Researcher: The target is a Colicin D immunity protein domain-containing protein from Rhodococcus.

Target sequence: MDTPASQSAAFIPPLQDFVEMRISAREFQTRFLELLNKQQGSVDPRVRDPLHFLFCEVDNFAYRNLQDPNSPNGIDEHTFRTSAREALSTLLGLQQGRSRSEE

Starting minibinder: SPSREELKKIYRKILLERMGRVAKVWKEKYGVSPEEILEDVGRSMLKQAQDDPELREVIKEVVEEVRKEL

All structures and changes in binding here are predictions, not measurements.

The first step is K47→R. Binder K47, in helix 2, rests against target T79 and hydrogen-bonds to S83. Can I make this mutation without losing binding?

Modeller: No, binding is predicted to drop. Arginine keeps the positive charge, but the variant has no reliable placement on the target, so contacts cannot explain the loss. The starting design remains the incumbent, our best so far.

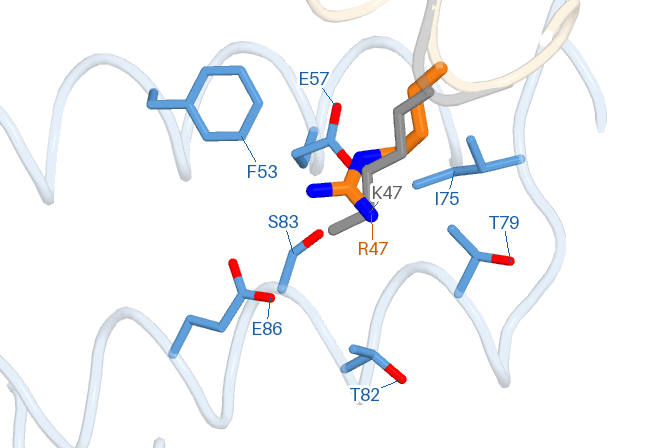
K47→R near target T79 and S83, with the old side chain gray, the new one orange and target residues blue. Dashes in these pictures mark polar contacts in a single prediction; the text goes by what most predictions agree on, which may be fewer bonds.

Researcher: Binder loop residue Y30 hydrogen-bonds to the target's L36 backbone and lies against Q39, V43 and R48. Is Y30→I predicted to bind better?

Modeller: No, it is predicted to be far worse, with no dependable bound structure. A shorter, branched side chain probably cannot replace the flat ring.

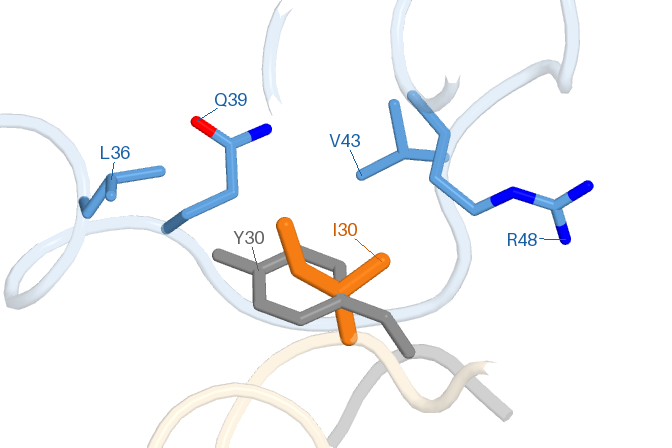
Y30→I beside target L36, Q39, V43 and R48.

Researcher: In binder helix 1, R18 forms a salt bridge with target D59 and hydrogen-bonds to N60 and the C56 backbone. Would R18→H + Y30→F be stronger or weaker?

Modeller: Neither; predicted binding is comparable, so the incumbent stays. H18 hydrogen-bonds to target D59 and the C56 backbone. F30 loses the bond to target L36 but keeps the ring's packing, suggesting the hydroxyl is dispensable.

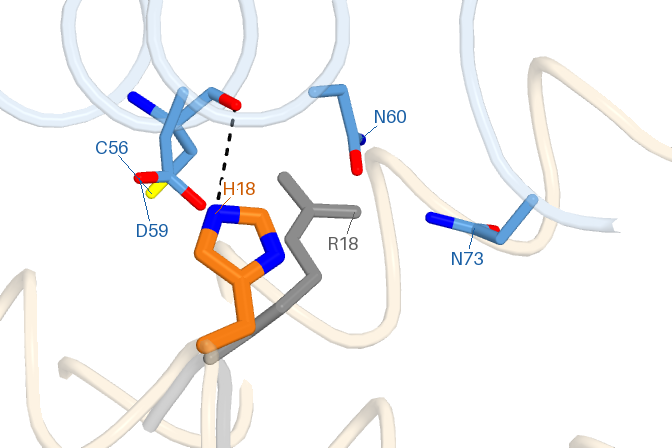
R18→H with target C56, D59 and N60.

Researcher: S44, in binder helix 2, hydrogen-bonds to target E57 and N60. Can I order S44→H without worrying about binding?

Modeller: No, expect a large drop. The binder's placement becomes uncertain, perhaps because a ring is too bulky for the space serine occupies.

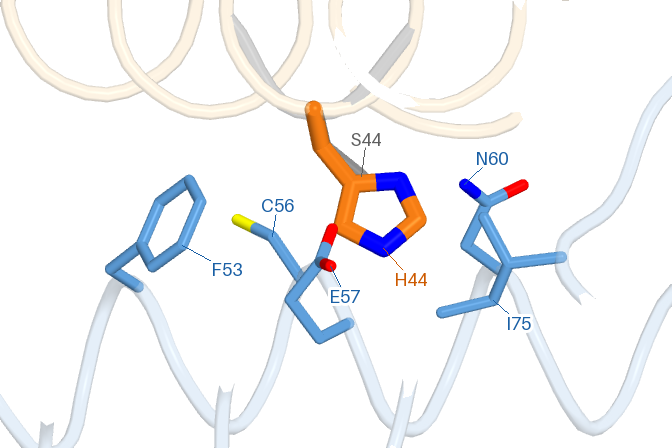
S44→H overlaid on the incumbent's pose, near target C56, E57 and N60.

Researcher: R21, in binder helix 1, forms a salt bridge with target D59. Is R21→H + S44→H predicted to beat the incumbent?

Modeller: No, the prediction is far worse, again without a trustworthy complex. S44→H is already damaging alone, so this says little about position 21.

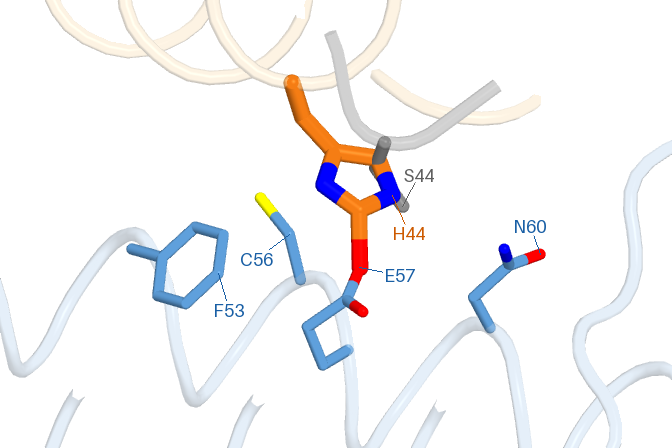
S44→H among target F53, C56, E57 and N60.

Researcher: E36, in binder helix 2, pairs with target R48 but sits near the negatively charged D49. Binder loop residue D51 has no lasting target contact. Would E36→Q + D51→N be stronger or weaker?

Modeller: Much stronger in the prediction, and it becomes the incumbent. Q36 gives up the salt bridge and hydrogen-bonds to target D49, while binder Y30 gains a backbone hydrogen bond with target R48. N51 still makes no consistent contact. Relief of charge repulsion is a plausible reason, though neither mutation is tested alone.

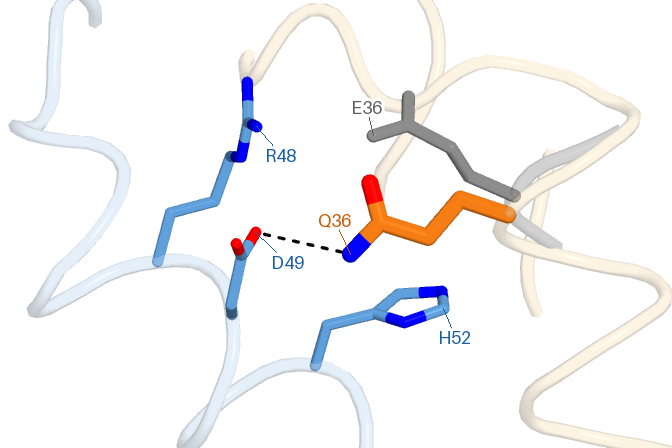
E36→Q beside target R48, D49 and H52.

Researcher: D40, in binder helix 2, hydrogen-bonds to target H52 and packs against it and F53. Can I introduce D40→L and keep binding?

Modeller: No, computed binding falls sharply, and no convincing arrangement emerges. Despite its aromatic neighbours, this position seems to need a polar partner for the target histidine.

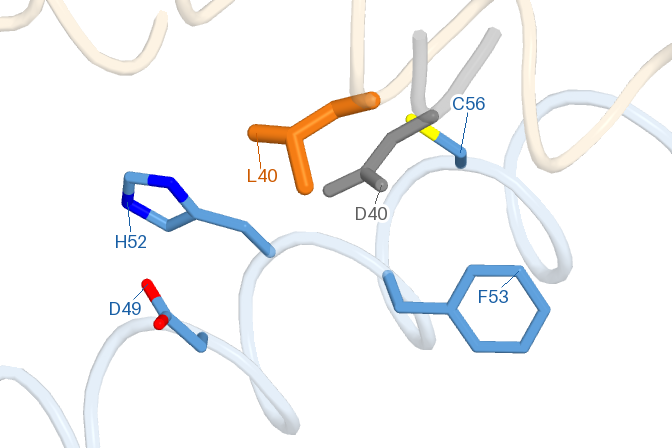
D40→L next to target H52 and F53.

Researcher: W26, in binder helix 1, nestles among target L36, R48, L51, H52 and F55, while binder Y30 covers target Q39, V43 and R48. Is W26→F + Y30→E the better binder?

Modeller: No, it is predicted to be much worse, and its contacts are uncertain. Shrinking one ring and replacing the other with an acid probably strips away packing, but their effects cannot be separated.

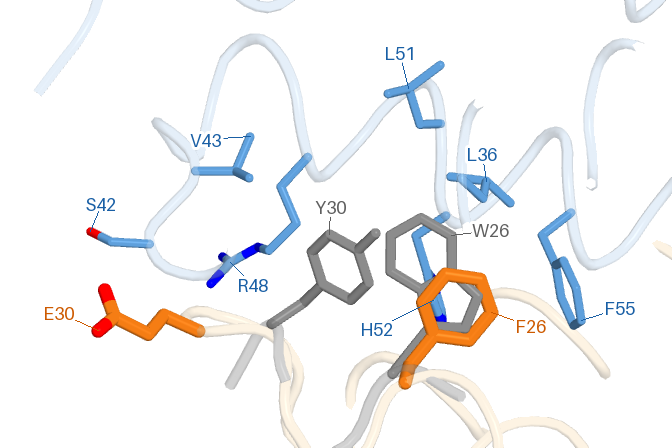
W26→F + Y30→E overlaid on the incumbent's pose, with target L36, V43, R48, H52 and F55.

Researcher: Y30→L + S44→N changes that same loop ring and the serine, which now bonds to target E57, N60 and the C56 backbone. Stronger or weaker?

Modeller: Far weaker, by prediction, with no reliable docking. Leucine lacks the ring and asparagine is larger than serine, so either could repeat the earlier trouble at its position.

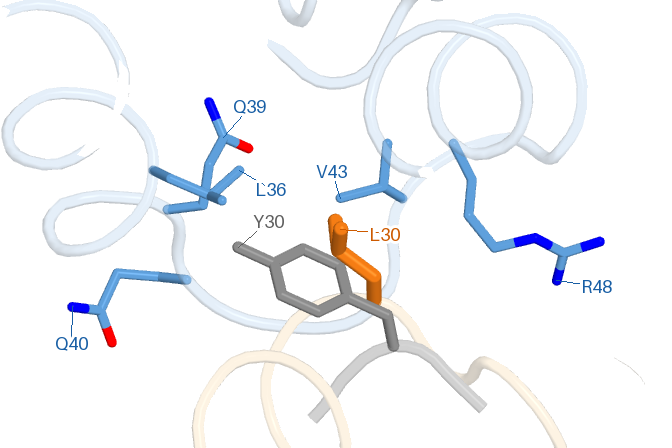
Y30→L near target L36, Q39, V43 and R48.

Researcher: Q48, in binder helix 2, hydrogen-bonds to the target's loop backbone at P72 and G74. Can I safely order D40→V + Q48→Y, which also replaces the partner of target H52?

Modeller: No, binding is expected to fall steeply, and the bound arrangement is unresolved. Valine, like leucine, cannot supply the hydrogen bond at position 40, and tyrosine may crowd the target loop. Either might be responsible.

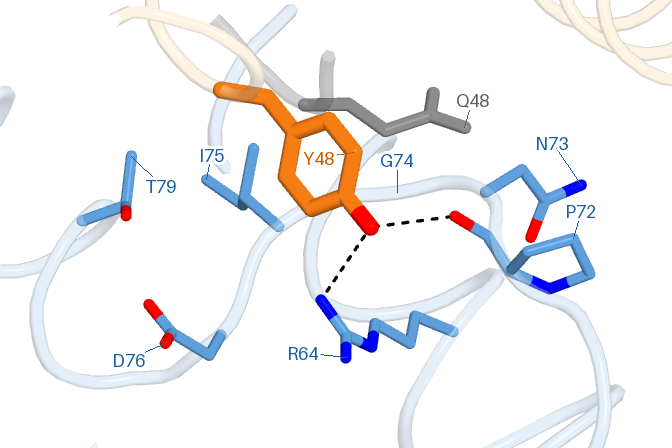
Q48→Y by target P72, N73, G74 and I75.

Researcher: V25, in binder helix 1, touches target F55, as does its neighbour W26. Is V25→W + W26→F predicted to be better?

Modeller: No, predicted far worse. W25 reaches target L33 as well as F55, but F26 loses target R48 and L51. Binder R18, K29 and Y30 also lose hydrogen bonds. A tryptophan next door apparently cannot stand in for the one at 26.

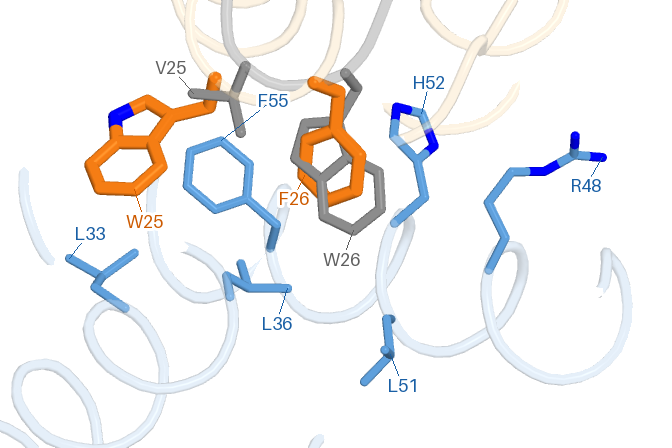
V25→W + W26→F with target L33, L36, R48, L51 and F55.

Researcher: Binder K47 now pairs with target E57 and bonds to S83, and binder Y30 still bonds to target L36. Would you call Y30→F + K47→R stronger or weaker?

Modeller: Stronger, as modelled, making it the new incumbent. R47 keeps those partners and adds a salt bridge to target E86 and packing against T79. F30 retains the ring contacts without the bond to L36, and binder R18 loses its bond to target N60. The added bridge may help, but K47→R alone hurts in the starting design, so any benefit seems to depend on the other mutations present.

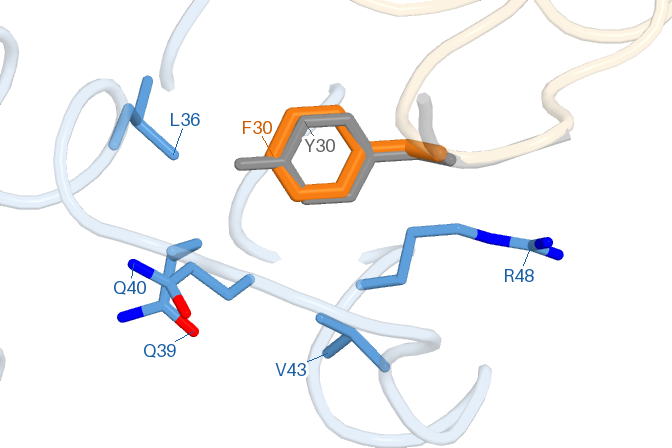
Y30→F against target L36, Q39, V43 and R48.

Researcher: Y11, in binder helix 1, now only grazes target D68. Can I order Y11→Q without losing binding?

Modeller: Yes, predicted binding holds steady, though the incumbent stays. Q11 hydrogen-bonds to target N73, and binder R18 regains its bond to target N60. The tyrosine ring appears to contribute little here.

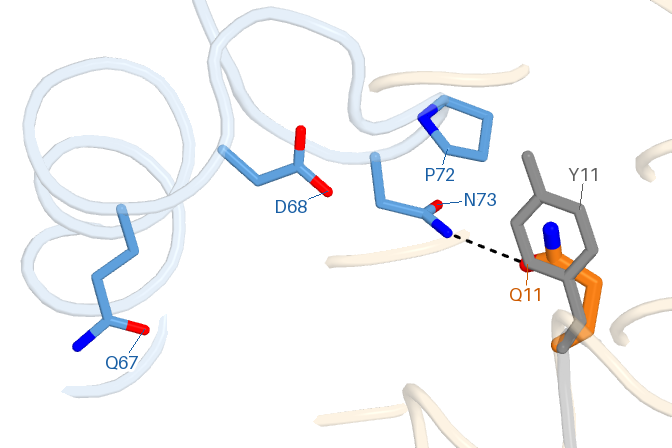
Y11→Q near target D68, P72 and N73.

Researcher: V41, in binder helix 2, just brushes target C56, and binder W26 still sits between target L36, R48 and F55. Is W26→F + V41→I the better binder?

Modeller: No, it is computed to be far worse. I41 makes no firmer contact, and F26 loses target R48. Binder D40 and R43 slip off target F53, and binder F30 loses its backbone bond with target R48. The smaller ring is the likelier cause, although it is not isolated.

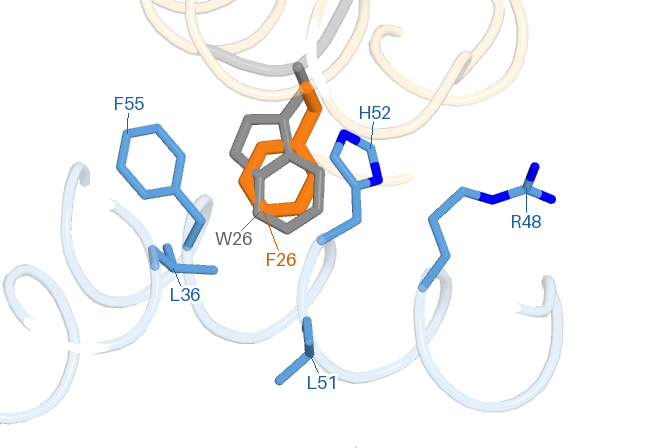
W26→F among target L36, R48, L51, H52 and F55.

Researcher: In this incumbent, binder Q48 only skims target N60, L66, N73, G74 and I75. Would Q48→S be stronger or weaker?

Modeller: Predicted stronger, and it is carried forward. S48 hydrogen-bonds to target N60 and the G74 backbone, fitting against N73 and G74. Binder P2 and I10 reach target N70 and S71 respectively, and binder R18 bonds to target N60 again. The shorter side chain probably lets the target loop settle closer.

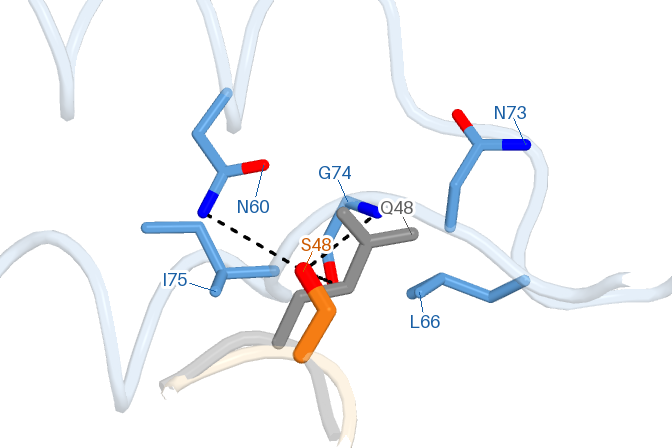
Q48→S beside target N60, N73 and G74.

Researcher: Binder R21 pairs with target D59 and leans on Y63, while binder R47 bridges target E57 and E86. Can I make R21→Y + R47→K without a penalty?

Modeller: No, expect much weaker binding. Y21 lies against target F55 and D59 without a salt bridge, K47 loses target E86, and packing on target N70 and S71 disappears. The lost charge pairs plausibly matter, but each mutation's share is unknown.

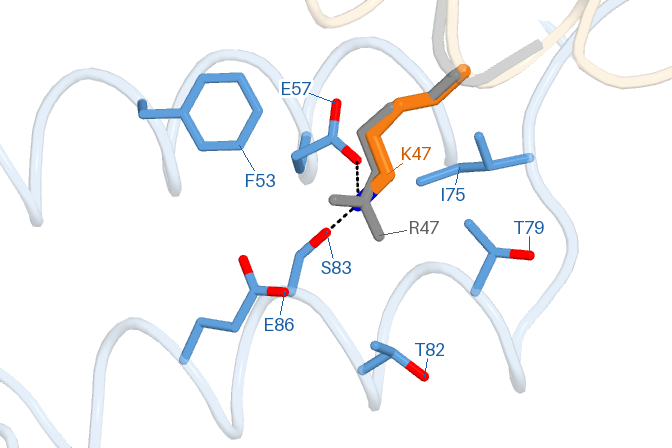
R47→K with target E57, S83 and E86.

Researcher: Binder Q36 hydrogen-bonds to target D49, beside the patch that binder W26 covers. Is W26→F + Q36→E predicted to be better?

Modeller: No, the predicted loss is large. E36 recovers the salt bridge with target R48 but again sits near D49's like charge. F26 loses target R48, and binder D40 and R43 lose target F53. Both repulsion and poorer packing may contribute.

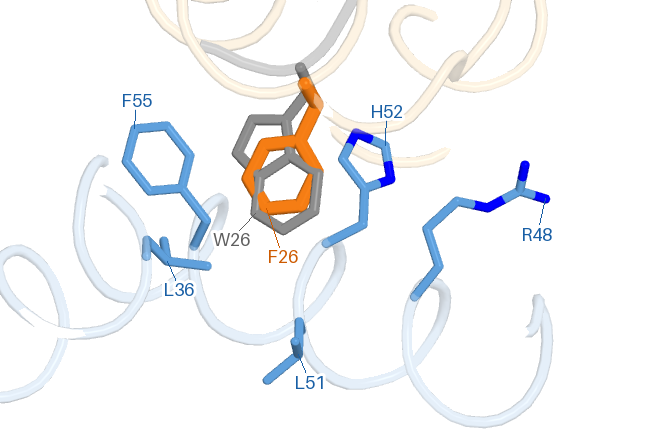
W26→F near target L36, R48, L51, H52 and F55.

Researcher: L7, in binder helix 1, hardly reaches target N70, while binder R18 engages target C56, D59 and N60. Would L7→N + R18→S be stronger or weaker?

Modeller: Neither; the prediction is comparable, and the incumbent is kept. N7 has no persistent contact, and S18 hydrogen-bonds to target D59. Binder packing shifts from target N70 and S71 toward P72 and N73, which may offset the lost salt bridge.

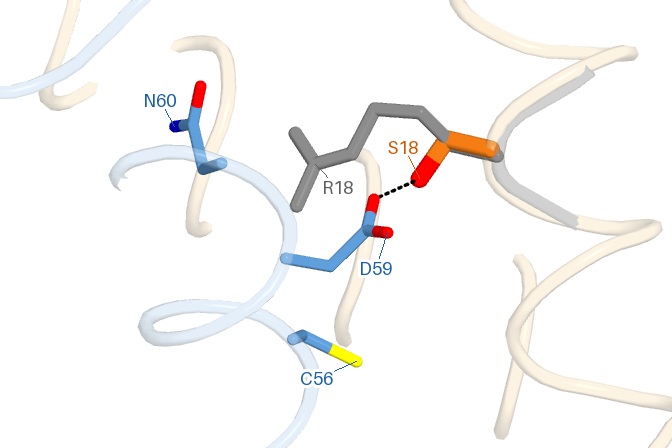
R18→S facing target C56, D59 and N60.

Researcher: Which design is best overall?

Modeller: The one carrying Y30→F + E36→Q + K47→R + Q48→S + D51→N. It is predicted to bind far better than the start, with a confidently modelled interface.

Its sequence: SPSREELKKIYRKILLERMGRVAKVWKEKFGVSPEQILEDVGRSMLRSAQNDPELREVIKEVVEEVRKEL

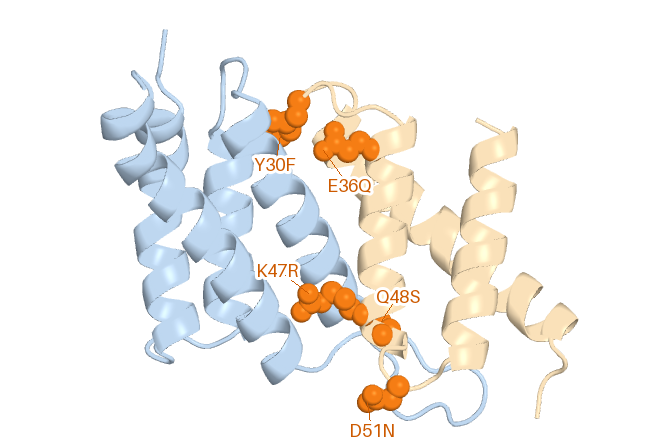
The final complex, with the target pale blue, the binder pale orange and side chains that differ from the start as orange spheres.

Researcher: What does this target want from a binder?

Modeller: The predictions favor aromatic packing at one end of the site: tryptophan at binder position 26 against target L36, R48, L51, H52 and F55, and phenylalanine or tyrosine at 30 against target Q39, V43 and R48.

Along binder helix 2, they favor polar side chains: neutral glutamine at 36 beside target D49, aspartate at 40 for target H52, and small serines at 44 and 48 near target N60. Alongside the other retained mutations, arginine at 47 suits target E57 and E86. Arginine at binder 21 keeps a salt bridge to target D59, while binder positions 11 and 18 appear to tolerate other polar residues.

In the binder, the predictions argue against bulk at 44, hydrophobic residues at 40 and losing the ring at 30. On the evidence of paired mutations only, they also disfavor a smaller ring at 26 and a negative charge at 36.